# Reading a Minibinder's Interface with Pseudoazurin

The target is pseudoazurin from Roseobacteraceae, a copper-containing electron carrier. Its site consists mostly of loops, with a few helical positions, and mixes nonpolar, polar and positively charged side chains.

Target sequence: MTLKLNRREVILAGVALLLAQPSLGQATLDIEMLNKDPDDKKRRMIFKPLIQVVQPGDTVRFVSVDKGHNTQTLEGMLPEGAEAWKSKISKDFEVTLTTPGFYGYKCTPHVSMGMAGLIIVQGEGMMGNYEAAKAVKHKSRMQKVWDAIWEQVEAEGLANS

Starting minibinder, 86 residues: DFEDLLENNLELLKTFVSEEYGVPDGKAEEAIRERVKDPEKRKELRKKYFELLYHMAEVLSEEYGYENADELLDALIDALFEKILQ

Computed backbone of the complex, before any changes:
């Protein structure tokens, strides 16, 4: 695409670029807390989506679709300067994320079932905690889930700043 | 597997009691123990915790070798209360 456009095309391209650019911290994105995945009956006690990519300043809303779930940050899986959280059971929870990086979290009562997820806040410096987050060891089913999450991150190129 | 479920549910029970009765997190275990020692408070706590977990137990009962949610929850809550009293 050439950058030399007539005046009207420059205006439309400029507006389209503003509208097509990644969110600049104005979006609210839902992560559902579920007993079963409606799209895959083999998945139980899950966060959906499993991996949520956001921009700095976006708000993530954990939706209590099914009761008995919460969200809690995993130790060692938080970028430096970000605040840890532990939400109330069976309640919606919102968090606005500003620090680029990799945020690993779990459902407190369902760790043994692998109920976890990842938020990736894009932006400069996001790779700062990537290796540390990947190095956190987990037990049993949780380790399998995190292995699969990290495999998906790499396969989809989500660890590129 | 059941031991991991028990450990996770001890943390959940602490969080639940803290939220339900307005008890600081650091005092939750003591508050549970006090309630479990009193027969009427134990029955109340058991009922509330059972209701919280019922639908999760429906999903999990077969995996843990139980016929239904009631049997899983009865076993789990009994084990939780026994552990707290020790």
């Amino acid at each position: 695409m050439t950058l030399k456009l007539n005046r009207r095309e420059v205006i439309l391209a400029g507006v389209a670029l503003l509208l097509a650019q990644p969110s600049l911290g104005q979006a609210t994105l839902d992560i559902e807390m579920l007993n079963k995945d409606p799209d895959d009956k083999k998945r139980r006690m899950i966060f959906k989506p499993l991996i949520q990519v956001v921009q700095p300043g976006d708000t993530v809303r954990f939706v209590s679709v099914d009761k008995g779930h919460n969200t809690q940050t995993l130790e060692g899986m938080l970028p430096e300067g970000a605040e840890a959280w532990k939400s109330k059971i069976s309640k919606d929870f919102e968090v606005t994320l500003t620090t680029p990086g990799f945020y690993g979290y779990k459902c407190t009562p369902h760790v043994s079932m692998g109920m976890a997820g990842l938020i990736i806040v894009q932006g400069e410096g996001m790779m700062g905690n990537y290796e540390a987050a990947k190095a956190v060891k987990h037990k049993s089913r949780m380790q399998k889930v995190w292995d699969a999450i990290w495999e998906q991150v790499e396969a989809e190129g989500l660890a590129n700043s | 597997d059941f031991e991991d479920l028990l450990e996770n549910n001890l943390e959940l029970l602490k969080t639940f009691v803290s939220e339900e009765y307005g008890v600081p997190d650091g005092k939750a275990e003591e508050a549970i123990r006090e309630r479990v020692k009193d027969p009427e408070k134990r029955k109340e706590l058991r009922k509330k915790y059972f209701e919280l977990l019922y639908h999760m137990a429906e999903v999990l009962s077969e995996e843990y070798g139980y016929e239904n949610a009631d049997e899983l929850l009865d076993a789990l809550i009994d084990a939780l209360f026994e552990k707290i009293l020790q």

However believable they seem, all structures and binding effects here are computed, not measured. Each mutant is compared with the template, the best design so far.

## D4Q

Problem: What happens when glutamine removes a negative charge near the start of binder helix 1?

Solution: D4Q is predicted to weaken binding. D4 only grazes target S112, and the mutant cannot be placed reliably, so these contacts leave the loss unexplained.

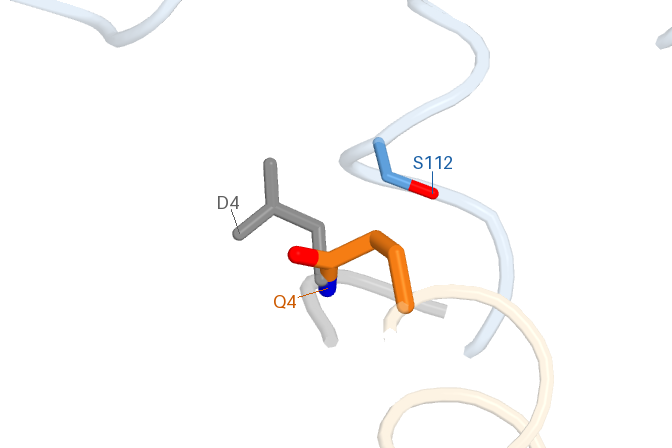
D4Q beside target S112, with the old side chain gray, the new one orange and target residues blue. In every panel, a dashed line is a polar contact in that particular model; the text goes by what most predictions agree on, which may be fewer bonds.

## V59F

Problem: How does phenylalanine fare in place of valine in binder helix 3?

Solution: V59F underperforms in silico. V59 rests against target K36, R44 and M45, and its backbone hydrogen-bonds to R44. The ring may be too bulky here, although its placement is uncertain.

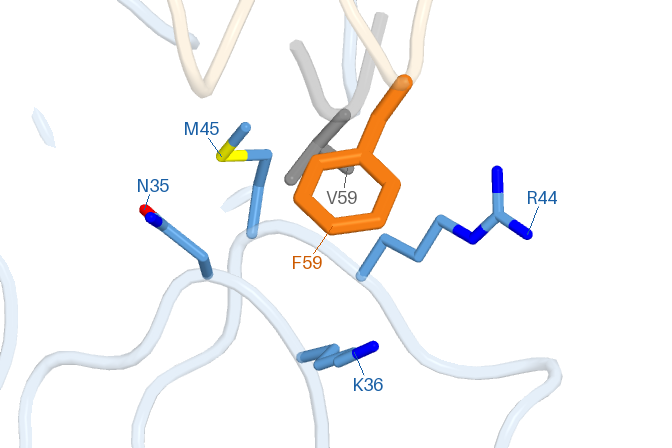
V59F with target N35, K36, R44 and M45.

## L5V

Problem: Does shortening a leucine to valine in binder helix 1 matter?

Solution: L5V is predicted to weaken binding. L5 scarcely reaches target S112, and the mutant has no dependable pose. Valine's poorer helix propensity might contribute.

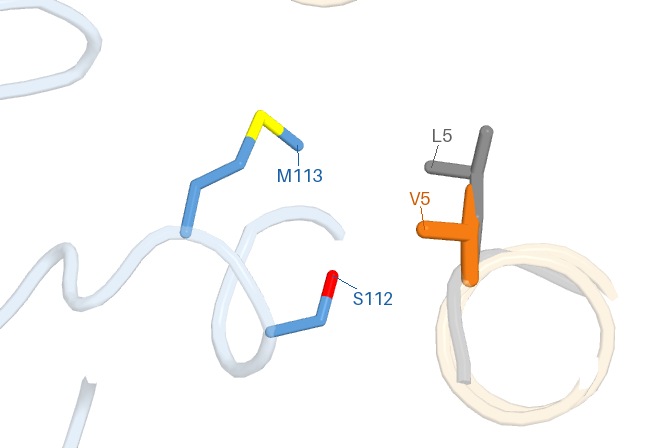
L5V laid onto the template's pose, with target S112 and M113.

## L52S

Problem: What follows when a leucine in binder helix 3 becomes a small, polar serine?

Solution: In silico, L52S underperforms. L52 lies against target I89, a nonpolar pairing that serine would probably lose, though the mutant's position is unresolved.

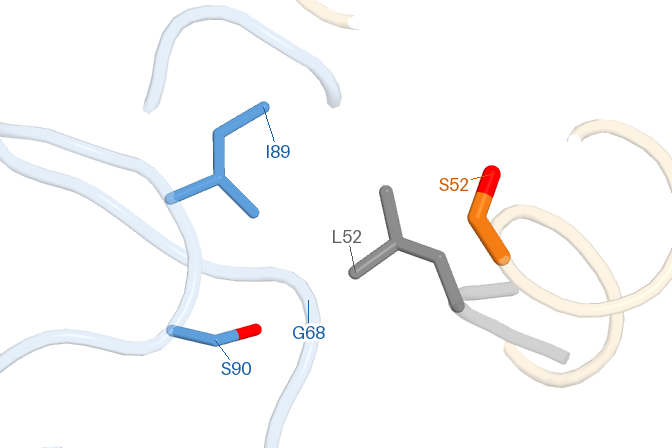
L52S with target G68, I89 and S90.

## V59Y

Problem: Does binder position 59 suit tyrosine, a ring bearing a hydroxyl?

Solution: V59Y underperforms in silico. No trustworthy pose shows what replaces valine's contacts with target K36, R44 and M45. Both aromatic substitutions lose, suggesting limited room.

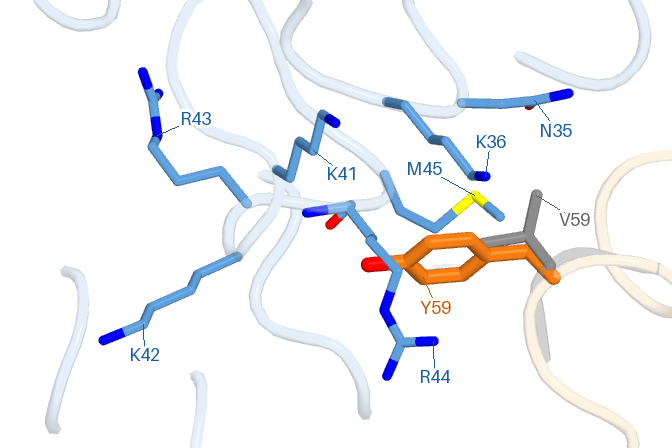
V59Y laid onto the template's pose, with target residues including K36, R44 and M45.

## L5M

Problem: What does flexible methionine do at binder position 5?

Solution: Weaker binding is predicted for L5M, with no reliable placement. Leucine's faint contact with target S112 explains little. Methionine suits helices, so helix propensity cannot account for both losses here; leucine's shape may matter.

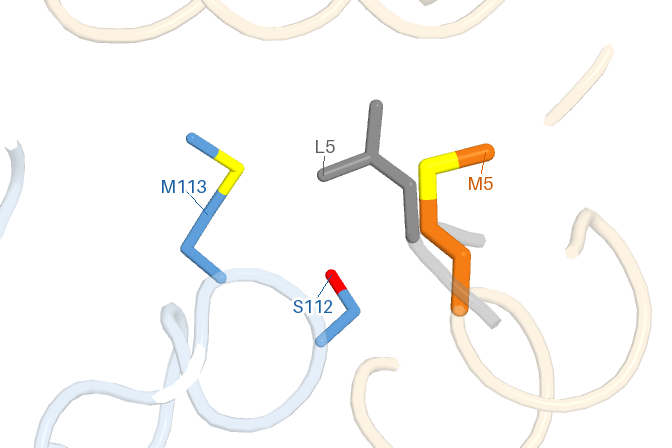
L5M with target S112 and M113.

## E19W

Problem: Suppose a glutamate in binder helix 1 becomes tryptophan: what changes?

Solution: E19W is predicted to weaken binding. E19 leans on target K88 and hydrogen-bonds to the backbone of target I89. Tryptophan lacks an acceptor oxygen and may forfeit that bond, but its pose is uncertain.

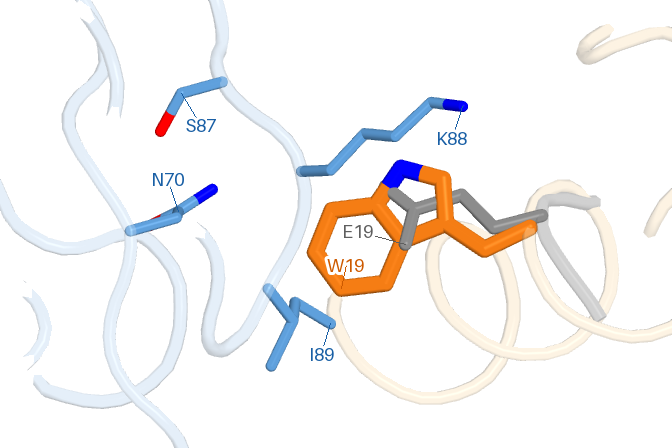
E19W laid onto the template's pose, with target N70, S87, K88 and I89.

## L12A

Problem: What comes of trimming a leucine to alanine midway along binder helix 1?

Solution: L12A far outperforms the start in silico and becomes the template. Both side chains touch target P109, but binder F16 and E19 now pack against target I89, and binder D25 forms a salt bridge with target K86. The smaller residue plausibly lets the binder settle closer.

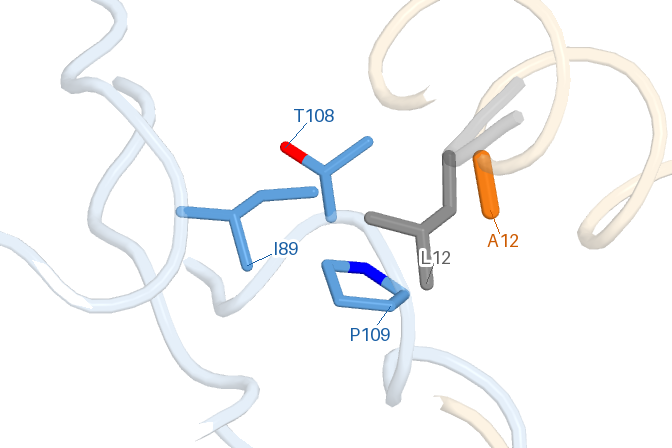
L12A with target I89, T108 and P109.

## E19D

Problem: How does binder position 19 respond to the same charge on a shorter side chain?

Solution: E19D is predicted to strengthen binding greatly and joins L12A in the template. Aspartate keeps the contact with target K88 and the hydrogen bond to target I89's backbone, while giving up packing against I89. The contacts alone do not explain the gain; a shorter chain may hold that bond with less loss of freedom.

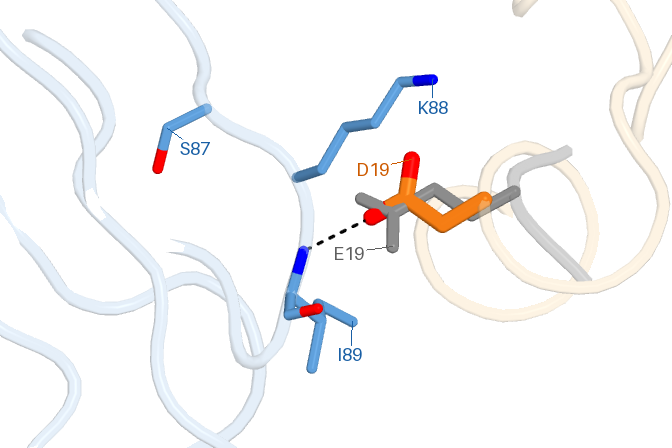
E19D with target S87, K88 and I89.

## N8D

Problem: What is the effect of turning an amide into an acid in binder helix 1?

Solution: N8D performs about the same in silico, so the template stays. Both residues contact target V111 and hydrogen-bond to target S112. D8 gains a salt bridge to target K139 as binder D4 loses its own, apparently an even trade.

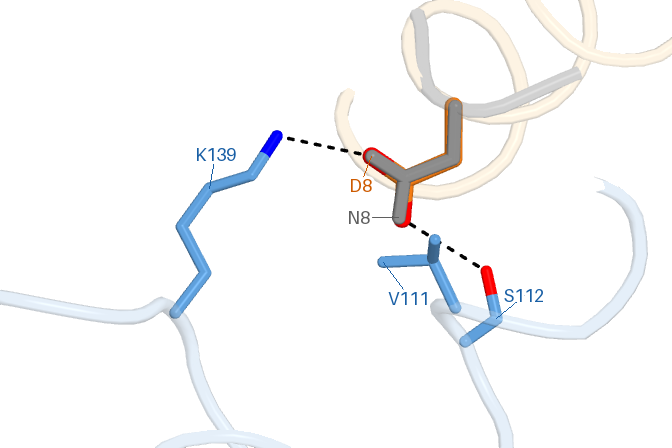
N8D with target V111, S112 and K139.

## L60I

Problem: Does exchanging leucine for its isomer in binder helix 3 make a difference?

Solution: L60I underperforms by a wide margin in silico. Leucine sits against target M113, whereas isoleucine only brushes target M113 and R141. Branching nearer the backbone probably spoils the nonpolar fit.

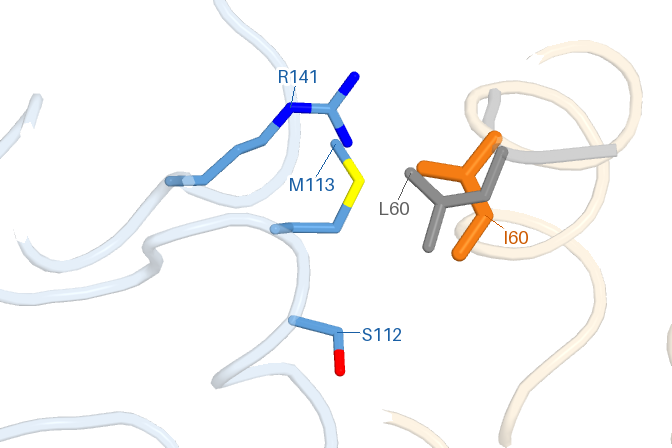
L60I with target S112, M113 and R141.

## T15Q

Problem: How does a longer polar side chain compare with threonine in binder helix 1?

Solution: T15Q is predicted to weaken binding. Glutamine retains the hydrogen bond to target K86 and packing with K86 and I89, but loses target T108. Binder A12 picks up T108, yet compact threonine seems the better fit.

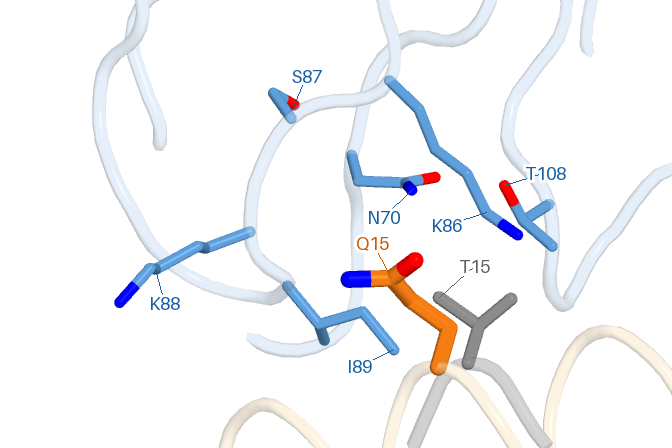
T15Q with target residues including K86, I89 and T108.

## L53Q

Problem: What if a nonpolar leucine in binder helix 3 becomes glutamine?

Solution: Much stronger binding is predicted for L53Q, which is carried forward. Leucine hardly meets target P109 and H110; glutamine hydrogen-bonds to the P109 backbone and to H110, probably satisfying polar groups that leucine cannot. Salt bridges also appear from binder E11 to target K86 and from binder E58 to target R44.

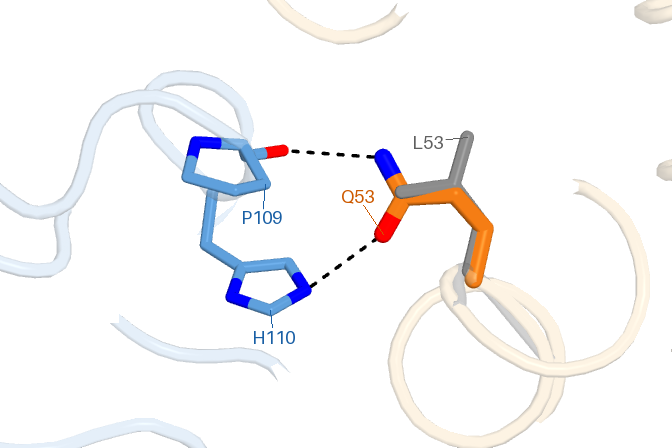
L53Q with target P109 and H110.

## E63Y

Problem: How does tyrosine compare with glutamate farther along binder helix 3?

Solution: E63Y is predicted to weaken binding sharply. The salt bridge to target R141 gives way to glancing contacts with target K42, R44 and R141. Binder L52 gains packing against target I89, but binder N8 loses its hydrogen bond to target S112, binder H55 its packing with target M45, and binder E58 its bridge to target R44. The charge pair may steady the whole interface.

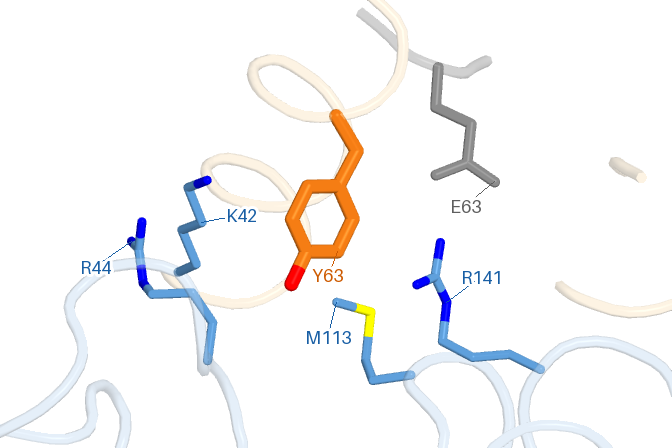
E63Y with the old binder laid onto the new pose, showing target K42, R44, M113 and R141.

## H55E

Problem: What does glutamate bring in place of histidine in binder helix 3?

Solution: H55E leaves predicted binding essentially unchanged and is not kept. Both residues lie against target N35 and M45, and glutamate adds a hydrogen bond to N35. The cost of shedding water may offset that bond.

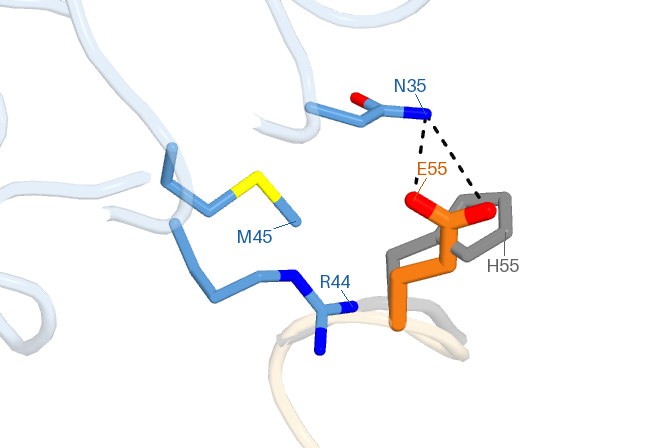
H55E with target N35, R44 and M45.

## N8Y

Problem: How does an aromatic ring fare at binder position 8?

Solution: N8Y underperforms the template in silico. Tyrosine rests against target V111 and S112 but lacks the hydrogen bond to S112. Asparagine and aspartate both make that bond, suggesting it matters more than added bulk.

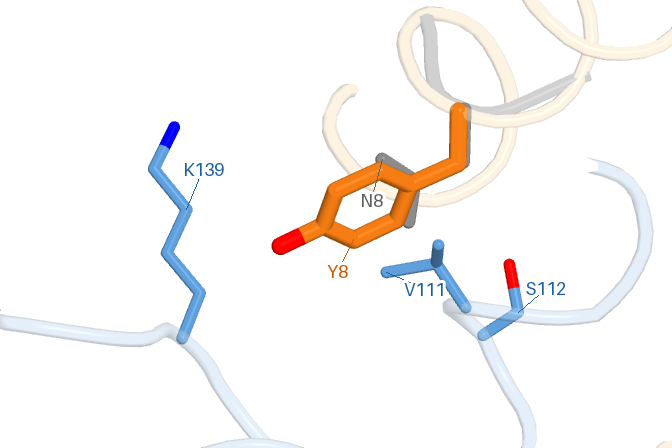
N8Y with target V111, S112 and K139.

## The overall best: L12A, E19D and L53Q

The top-ranked design carries these three substitutions. It far outperforms the start in silico, and its interface is predicted with confidence.

Final sequence: DFEDLLENNLEALKTFVSDEYGVPDGKAEEAIRERVKDPEKRKELRKKYFELQYHMAEVLSEEYGYENADELLDALIDALFEKILQ

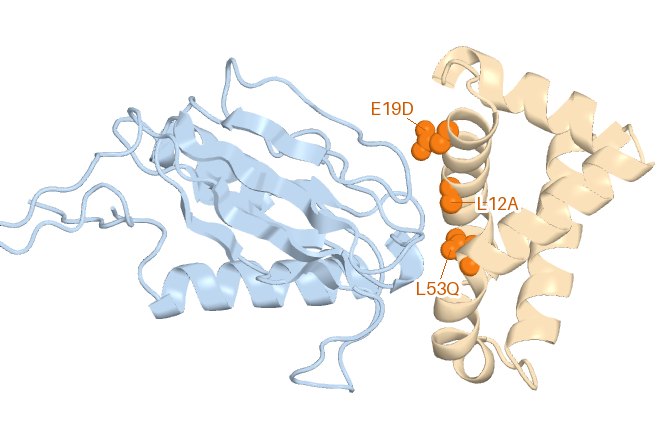
The final complex, with the target pale blue, the binder pale orange and side chains that differ from the start as orange spheres.

## What this target wants

Along binder helix 1, the predictions favor compact side chains: alanine at 12 against target P109, threonine at 15 against target K86, I89 and T108, and aspartate at 19 reaching the backbone of target I89. Binder position 8 suits a small hydrogen-bonding partner for target S112.

Along binder helix 3, they favor glutamine at 53 to bond with target P109 and H110, beside a nonpolar patch of binder M56, V59 and L60 covering target M113. Acidic binder residues meet the site's positive charges: D4 pairs with target K139, E11 and D25 with target K86, E58 with target R44, and E63 with target R141.

The predictions discourage the aromatic substitutions tried at binder positions 8, 19, 59 and 63, isoleucine at 60 and glutamine at 15. They also favor retaining binder D4, L5 and L52, though the structural reasons are less certain. An added polar contact need not improve predicted binding, especially when it merely takes over a neighbor's partner.